The target is 2-amino-4-hydroxy-6-hydroxymethyldihydropteridine diphosphokinase from a Chloroflexota bacterium.

Target sequence: MKVSKAVVAFGSNIEPERFLPAAVRELARRVRLLAVSPVYQTPPVGAPGTPPFLNGALLLETSLSPRDLRQQVLRPIEAALGRVRGEDPNAPRTIDLDLVLYEGWVCAEPDLELPAPDVLRYAHVALPLADLVPHWVHPVTGETMAQIGARFAAVGTAFRQRDDVTSVLQALVEGAEPTDR

Starting minibinder sequence: NYYSQSIFSMAEVVKLIERALKTKNERKLKWWFRFFLKFAGEEGERESLVEALELLKDALENGDFSEEMKRAIRNQIAEAERVLREVDRERQ

This is the structural model for those sequences.
Amino acid sequence: MKVSKAVVAFGSNIEPERFLPAAVRELARRVRLLAVSPVYQTPPVGAPGTPPFLNGALLLETSLSPRDLRQQVLRPIEAALGRVRGEDPNAPRTIDLDLVLYEGWVCAEPDLELPAPDVLRYAHVALPLADLVPHWVHPVTGETMAQIGARFAAVGTAFRQRDDVTSVLQALVEGAEPTDR
Amino acid sequence: NYYSQSIFSMAEVVKLIERALKTKNERKLKWWFRFFLKFAGEEGERESLVEALELLKDALENGDFSEEMKRAIRNQIAEAERVLREVDRERQ
């Protein structure tokens, strides 16, 4: 059975110190987690009073296809942790888990876009990826994640690293039991 | 000002679409078109939408493409026309 590396971006602005570790524990039961990026606190987007997000990314291994990873792993974890899907992309969230990179895949369907377009659009996605997989080459642009992240450096000055949360997530990744894949 | 900063303008993405058409690179054409359609629609980039439509229609009329590629281009034209109508509606 072939295993592939994938990167999942995460975000939370409802009790993120509770829900991010919960999501990582559930992920570790289903896939092999390899690493987690630094966690960033990012300024809120949208209406005034919206809580700030905590954002980051996870590197994992899986034998699941990109669609199966999303449908059988990511979506169920989001649902179990109380994610309510609506039309407001800036609504508060307990947890977002988004597949953004999958080794060897370029896909451009409305329901599956890999690499995710957000990698080239948003600092809160690009900067964690640059930390996590700096040498990973974007298959469409030919740039490394480090090169892409460098283009967002000015925006990134508004972000604050949350070493307290990063340490908790790192411990969960390092302490996770091996899974069957 | 917002941390939502694209490293490509929509005009630059239209040029990337044009290059993908000239090199007949279906994978890059589809990927850049999805990127373009999402952000040009959200940003109301009417001029870029019109330019992309002109490129796609010209490619379909005058290009030497496989039937699979022609089908993809026709679908892209339909999608871009829908988004352009939405942009025009919002301006009224």
């Amino acid at each position: 059975m072939k295993v592939s590396k994938a990167v999942v971006a995460f975000g939370s602005n409802i009790e993120p110190e509770r829900f991010l570790p919960a999501a990582v524990r559930e992920l570790a039961r289903r896939v092999r987690l390899l690493a987690v990026s630094p966690v960033y606190q990012t300024p809120p987007v949208g209406a005034p009073g919206t809580p700030p997000f905590l954002n980051g990314a996870l590197l994992l291994e899986t034998s699941l296809s990109p669609r199966d990873l999303r449908q059988q792993v990511l979506r169920p974890i989001e649902a179990a942790l109380g994610r309510v899907r609506g039309e407001d992309p800036n609504a508060p969230r307990t947890i977002d888990l988004d597949l953004v990179l999958y080794e060897g895949w370029v896909c451009a369907e409305p329901d599956l876009e890999l690499p995710a377009p957000d990698v080239l659009r948003y600092a809160h996605v690009a900067l964690p990826l640059a930390d996590l997989v700096p040498h990973w080459v974007h298959p469409v642009t030919g740039e490394t994640m480090a090169q892409i992240g460098a283009r967002f450096a000015a925006v990134g000055t508004a972000f604050r690293q949350r070493d307290d949360v990063t340490s908790v997530l790192q411990a969960l990744v390092e302490g996770a039991e091996p899974t069957d894949r | 000002n917002y941390y939502s900063q694209s490293i490509f303008s929509m005009a630059e993405v239209v040029k990337l679409i044009e290059r993908a058409l000239k090199t007949k690179n279906e994978r890059k054409l589809k990927w850049w078109f999805r990127f373009f359609l999402k952000f040009a629609g959200e940003e109301g980039e009417r001029e870029s939408l019109v330019e992309a439509l002109e490129l796609l229609k010209d490619a379909l009329e005058n290009g030497d493409f496989s039937e699979e590629m022609k089908r993809a281009i026709r679908n892209q034209i339909a999608e871009a026309e829908r988004v352009l109508r939405e942009v025009d509606r919002e301006r009224q």

All structures and binding outcomes here are computed predictions, and none has been measured.

## Variant 1: position 34

Q: Is predicted binding worse or better with p.Arg34Tyr, in the binder's helix 2?

A: Neither; it is about unchanged. The binder's Arg34 lies against target Ala108 and Pro110 and forms a salt bridge with Glu113. Tyrosine keeps only the Ala108 contact, which suggests the salt bridge is dispensable here. The starting sequence remains the working design.

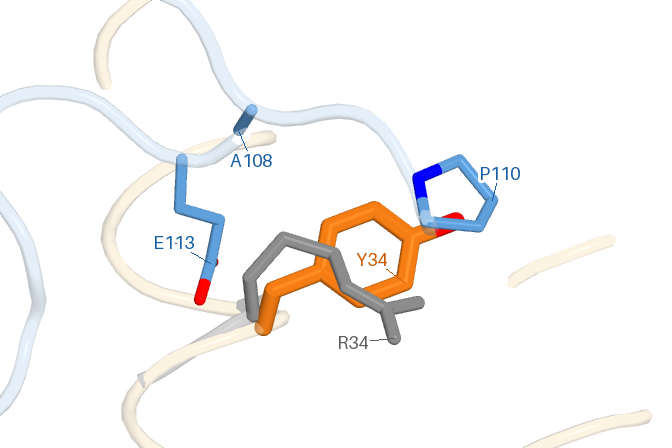
The p.Arg34Tyr swap beside target Ala108, Pro110 and Glu113, with the old side chain gray, the new one orange and target residues blue. These views use one predicted model apiece and draw its polar contacts as dashes; the text goes by what most predictions agree on, which may be fewer bonds.

## Variant 2: position 6

Q: Where does p.Ser6Trp, in the binder's N-terminal loop, stand relative to the working design?

A: Level with it in predicted binding, so the swap is dropped. Serine and tryptophan both rest against target Arg121. Elsewhere, binder Ile7 reaches target Leu120 and binder Lys28 reaches target Val140, without evident benefit.

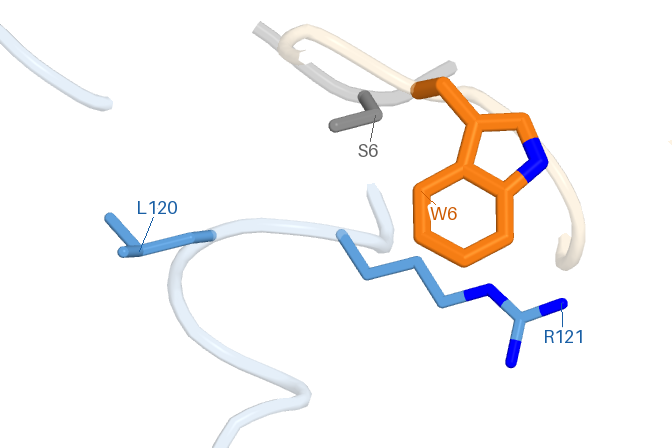
The p.Ser6Trp swap with target Leu120 and Arg121.

## Variant 3: positions 2 and 39

Q: In which direction does p.Tyr2Phe/p.Phe39Arg push predicted binding?

A: Downward, and the working design stands. Binder Tyr2, in the loop, only grazes target Val155, while Phe39 in helix 2 sits against target Pro117 and Arg121. The variant cannot be placed reliably on the target, so its contacts are unknown. A new positive charge near Arg121 could be repelled, but neither swap is tested alone.

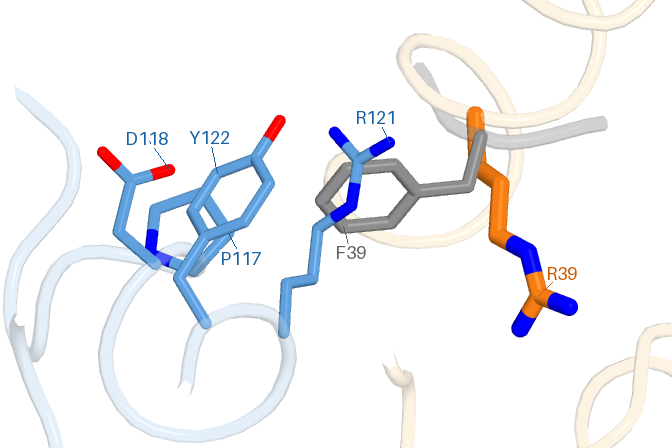
The p.Phe39Arg swap with target Pro117, Asp118, Arg121 and Tyr122.

## Variant 4: position 4

Q: Weaker or stronger: the binder with p.Ser4Met?

A: Neither, by prediction, so serine stays. This loop residue gives up its contact with target Tyr122 and, as methionine, merely brushes Arg121. Meanwhile binder Phe8 gains a backbone hydrogen bond to target Arg121, and binder Lys38 and Phe39 meet target Pro117 and Tyr122, respectively. The loss and gains may cancel.

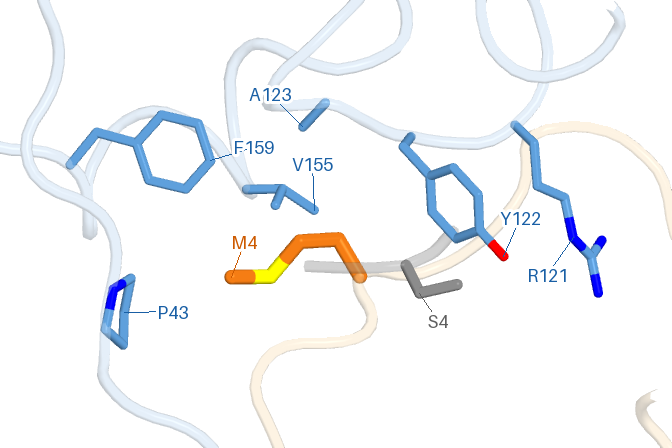
The p.Ser4Met swap among target residues including Arg121, Tyr122 and Ala123.

## Variant 5: position 2

Q: How does p.Tyr2Glu stack up against the working design?

A: Roughly level in modelled binding, and it is not kept. Tyrosine's faint touch on target Val155 gives way to a glutamate with no lasting contact. The aromatic ring at this end of the loop appears to contribute little.

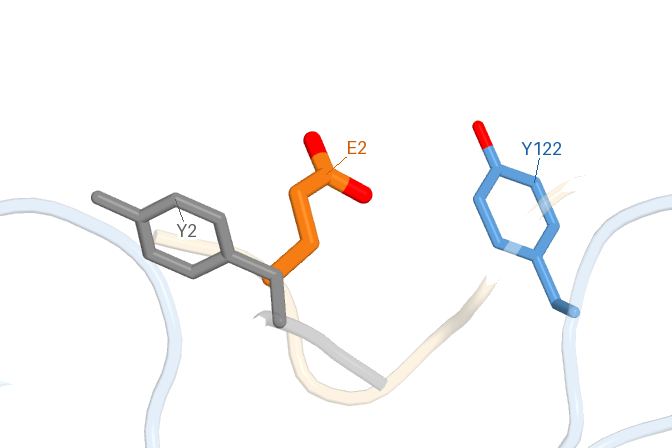
The p.Tyr2Glu swap with target Tyr122.

## Variant 6: position 8

Q: Would the binder bind better or worse after p.Phe8Tyr?

A: Far better, the prediction says, and this becomes the working design. In the binder's loop, Phe8 only skims target Leu120, Thr141 and Arg151. Tyr8 settles against Leu120 and hydrogen-bonds to Glu143. Binder Ile7 also gains a backbone hydrogen bond to target Arg151, and binder Lys28 meets target Val140.

Tyrosine differs by just a hydroxyl, which can donate a hydrogen bond to a carboxylate while the ring covers a nonpolar neighbor. That pairing plausibly anchors the loop.

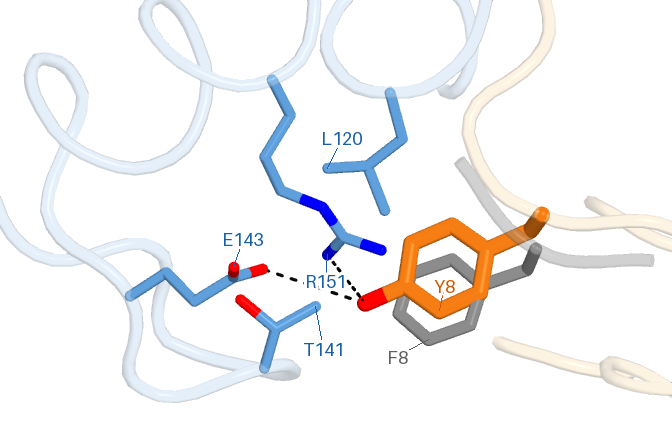
The p.Phe8Tyr swap with target Leu120, Thr141, Glu143 and Arg151.

## Variant 7: positions 5 and 43

Q: Is predicted binding worse or better with p.Gln5Arg/p.Glu43Arg?

A: Far worse, so both loop swaps are discarded. In the working design, binder Gln5 leans on target Val155, and binder Glu43 forms a salt bridge with target Arg121. No dependable bound arrangement emerges for the variant. Reversing the charge at 43 may turn attraction into repulsion, and Arg5 may be unwelcome near target Arg151, but the effects cannot be separated.

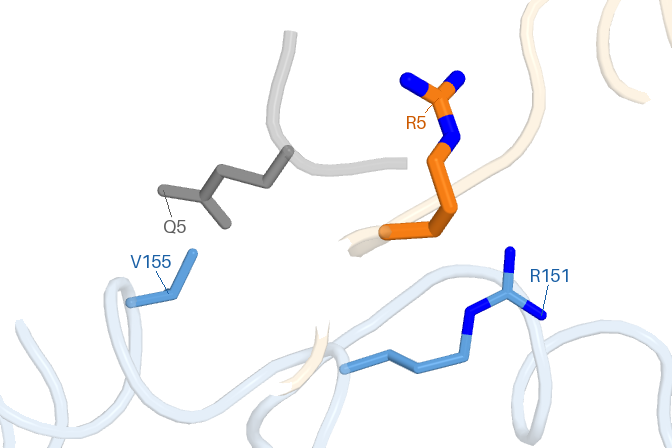
The p.Gln5Arg swap, with the variant laid onto the earlier design's pose, beside target Arg151 and Val155.

## Variant 8: positions 27 and 28

Q: Where does p.Arg27Leu/p.Lys28Val, in helix 2, stand relative to the working design?

A: Ahead in predicted binding, and both swaps join Tyr8. Binder Leu27 contacts target Val106, as arginine did, while Val28 touches target Val140 more lightly than lysine did. The contacts alone do not explain the gain. Nonpolar side chains may suit these target valines better than charged ones, though neither swap can take the credit individually.

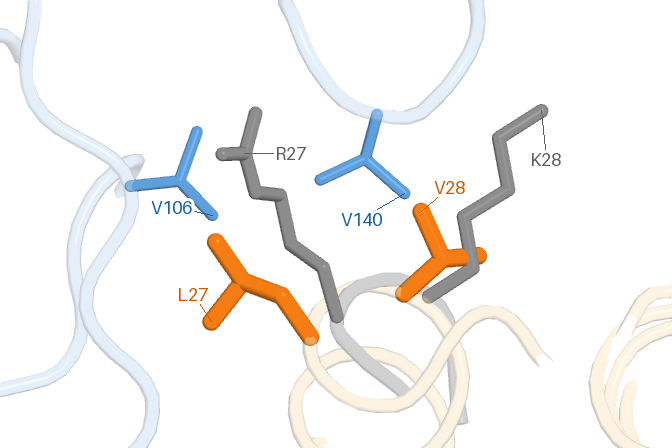
The p.Arg27Leu/p.Lys28Val swaps with target Val106 and Val140.

## Variant 9: position 39

Q: In which direction does p.Phe39Leu push predicted binding?

A: Upward, and Leu39 enters the working design. On helix 2, phenylalanine lies against target Pro117 and Arg121, whereas leucine scarcely reaches Arg121. In the binder's loop, Gln5 and Ile7 gain backbone-to-backbone hydrogen bonds with target Arg121 and Leu120, respectively, and Tyr8 adds contact with target Thr141.

There are losses too: binder Trp31 leaves target Pro117, and the salt bridges from binder Lys38 to target Asp118 and binder Glu43 to target Arg121 disappear. Perhaps a smaller, uncharged residue lets the loop seat more closely, outweighing these losses. That would also fit the setback with the pair containing the long, charged Arg39.

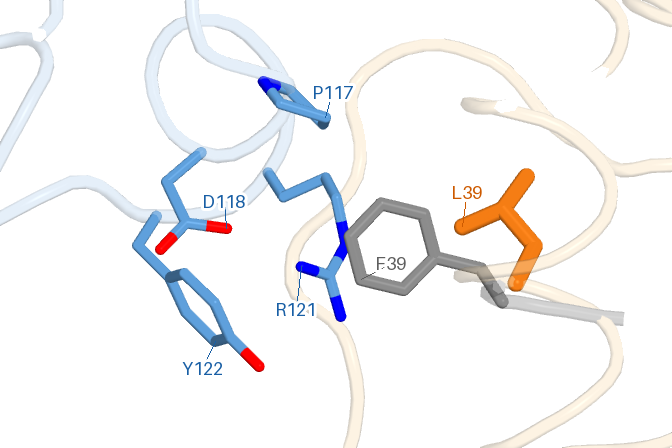
The p.Phe39Leu swap with target Pro117, Asp118, Arg121 and Tyr122.

## Variant 10: position 38

Q: Weaker or stronger: the binder with p.Lys38His, in helix 2?

A: Neither, as modelled, so lysine stays. Binder Lys38 now forms a salt bridge with target Glu113 and lies along Pro117 and Arg121. Histidine touches the same residues, with a hydrogen bond to Glu113 that seems an adequate substitute. Binder Gln5 loses its backbone hydrogen bond with target Arg121, at no apparent net cost.

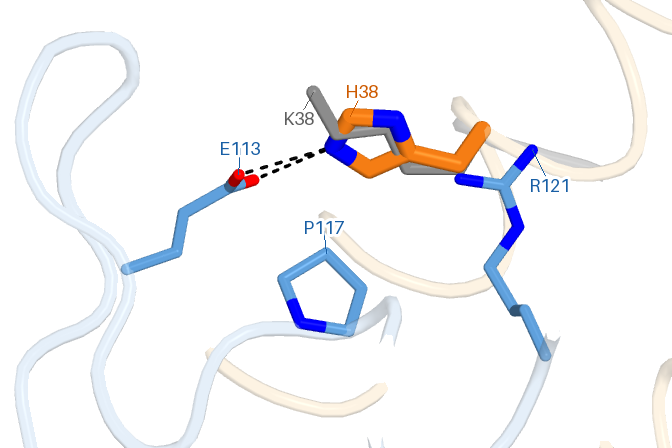
The p.Lys38His swap with target Glu113, Pro117 and Arg121.

## Variant 11: positions 38 and 75

Q: How does p.Lys38His/p.Asn75Asp stack up against the working design?

A: Roughly level in computed binding, and neither swap is kept. His38 again trades the salt bridge to target Glu113 for a hydrogen bond. Binder position 75, in helix 4, has no stable contact with the target as either residue, so the added negative charge has no obvious partner there.

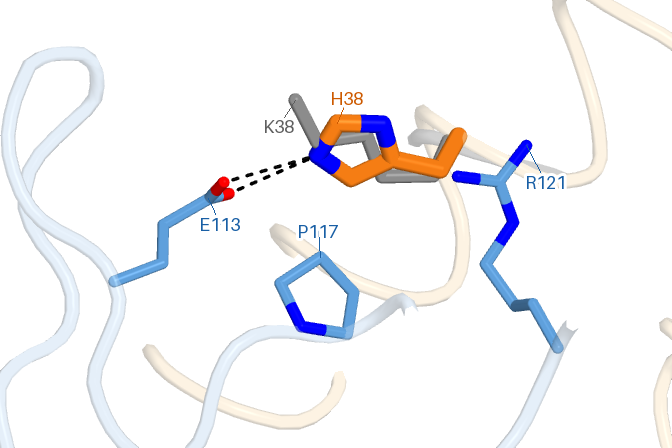
This variant's p.Lys38His swap with target Glu113, Pro117 and Arg121.

## Variant 12: position 65

Q: Would the binder bind better or worse after p.Phe65Tyr?

A: Neither; binding is expected to be similar, and Phe65 stays. This binder loop position makes no persistent target contact before or after. The chemistry matches the swap at position 8, suggesting that the hydroxyl's value depends on having a partner such as target Glu143.

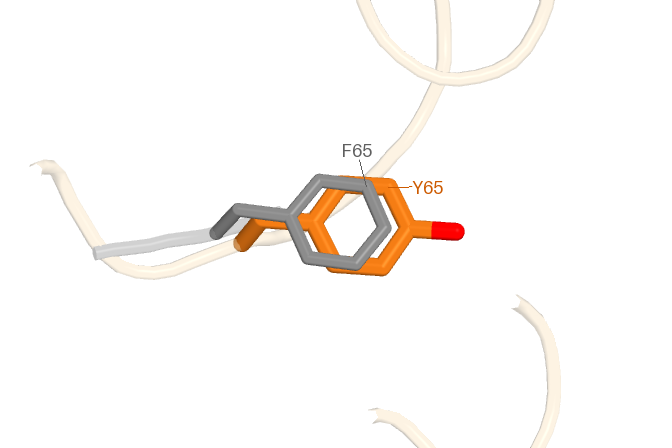
The p.Phe65Tyr swap, with no target residue close enough to draw.

## Variant 13: positions 29 and 38

Q: Is predicted binding worse or better with p.Leu29Ala/p.Lys38His?

A: Neither, so the working design is unchanged. Although binder position 29 belongs to helix 2, it does not steadily engage the target as leucine or alanine. His38 repeats its hydrogen bond to target Glu113 and preserves lysine's contacts with Pro117 and Arg121.

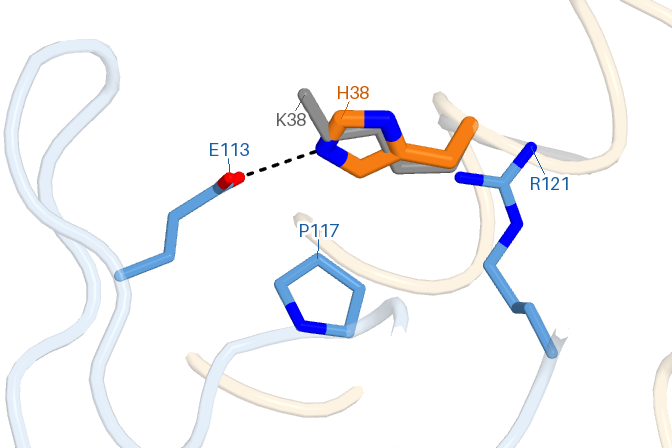
The p.Lys38His swap from this pair, beside target Glu113, Pro117 and Arg121.

## Variant 14: position 70

Q: Where does p.Lys70Arg, in helix 4, stand relative to the working design?

A: Level in predicted binding, and it is not adopted. The swap preserves the positive charge, and neither side chain holds a contact with the target, which probably explains the indifference.

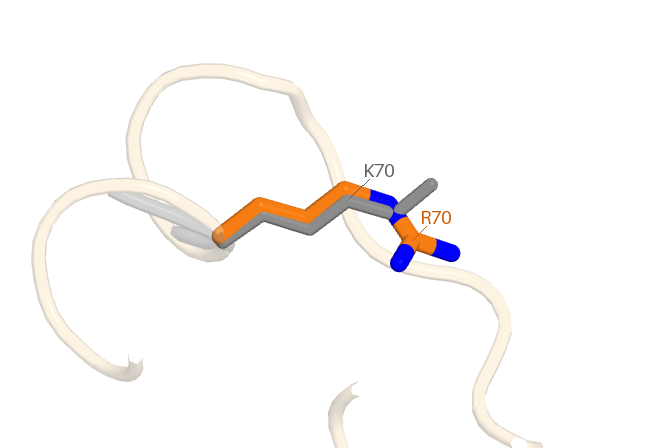
The p.Lys70Arg swap, with no target residue near enough to show.

## Variant 15: positions 38 and 52

Q: In which direction does p.Lys38His/p.Ala52Val push predicted binding?

A: Nowhere much, and the working design stays put. His38 once more hydrogen-bonds to target Glu113 in place of the salt bridge. Binder position 52, in helix 3, lacks a sustained target contact as alanine or as the bulkier valine.

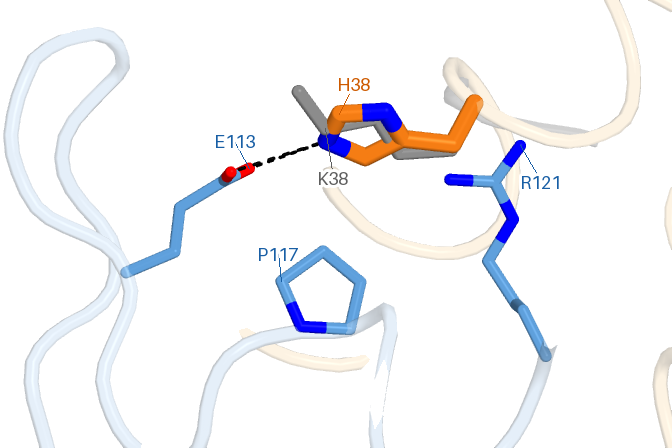
Target Glu113, Pro117 and Arg121 around this variant's p.Lys38His swap.

## What the predictions favor

The best design overall is variant 9, carrying p.Phe8Tyr/p.Arg27Leu/p.Lys28Val/p.Phe39Leu. It is predicted to bind far better than the start, with a confidently modelled interface.

Final sequence: NYYSQSIYSMAEVVKLIERALKTKNELVLKWWFRFFLKLAGEEGERESLVEALELLKDALENGDFSEEMKRAIRNQIAEAERVLREVDRERQ

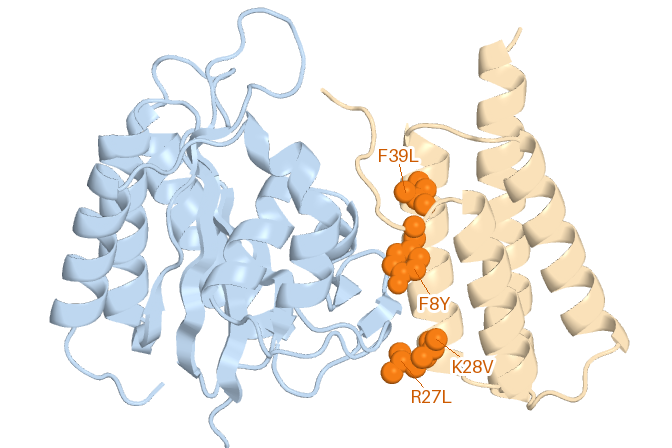
The whole final complex, with the target pale blue, the binder pale orange and side chains that differ from the start as orange spheres.

The predictions favor a binder that grips with its N-terminal loop and helix 2. In the loop, residues 5 to 7 pair their backbone with that of target Leu120 and Arg121, and nonpolar Ile7 lies against target Leu120, Arg151 and Phe152. The clearest preference is tyrosine at position 8, offering a ring to target Leu120 and a hydroxyl to Glu143.

On helix 2, aromatic Trp31, Trp32 and Phe35 cover the largely nonpolar patch around target Leu120 and Val140, although no swap tests them. Leu27 and Val28 are favored as a pair over arginine and lysine, and leucine is favored over phenylalanine at 39. Binder Lys30, Arg34 and Lys38 meet the acidic target residues Glu109 and Glu113, yet 34 tolerates tyrosine and 38 histidine. Binder Glu42 supplies a negative partner for target Arg121.

The predictions argue against adding arginines near target Arg121 and Arg151, at binder positions 5, 39 and 43, with the caution that this evidence comes only from paired swaps. The swaps tried away from the interface bring no predicted gain.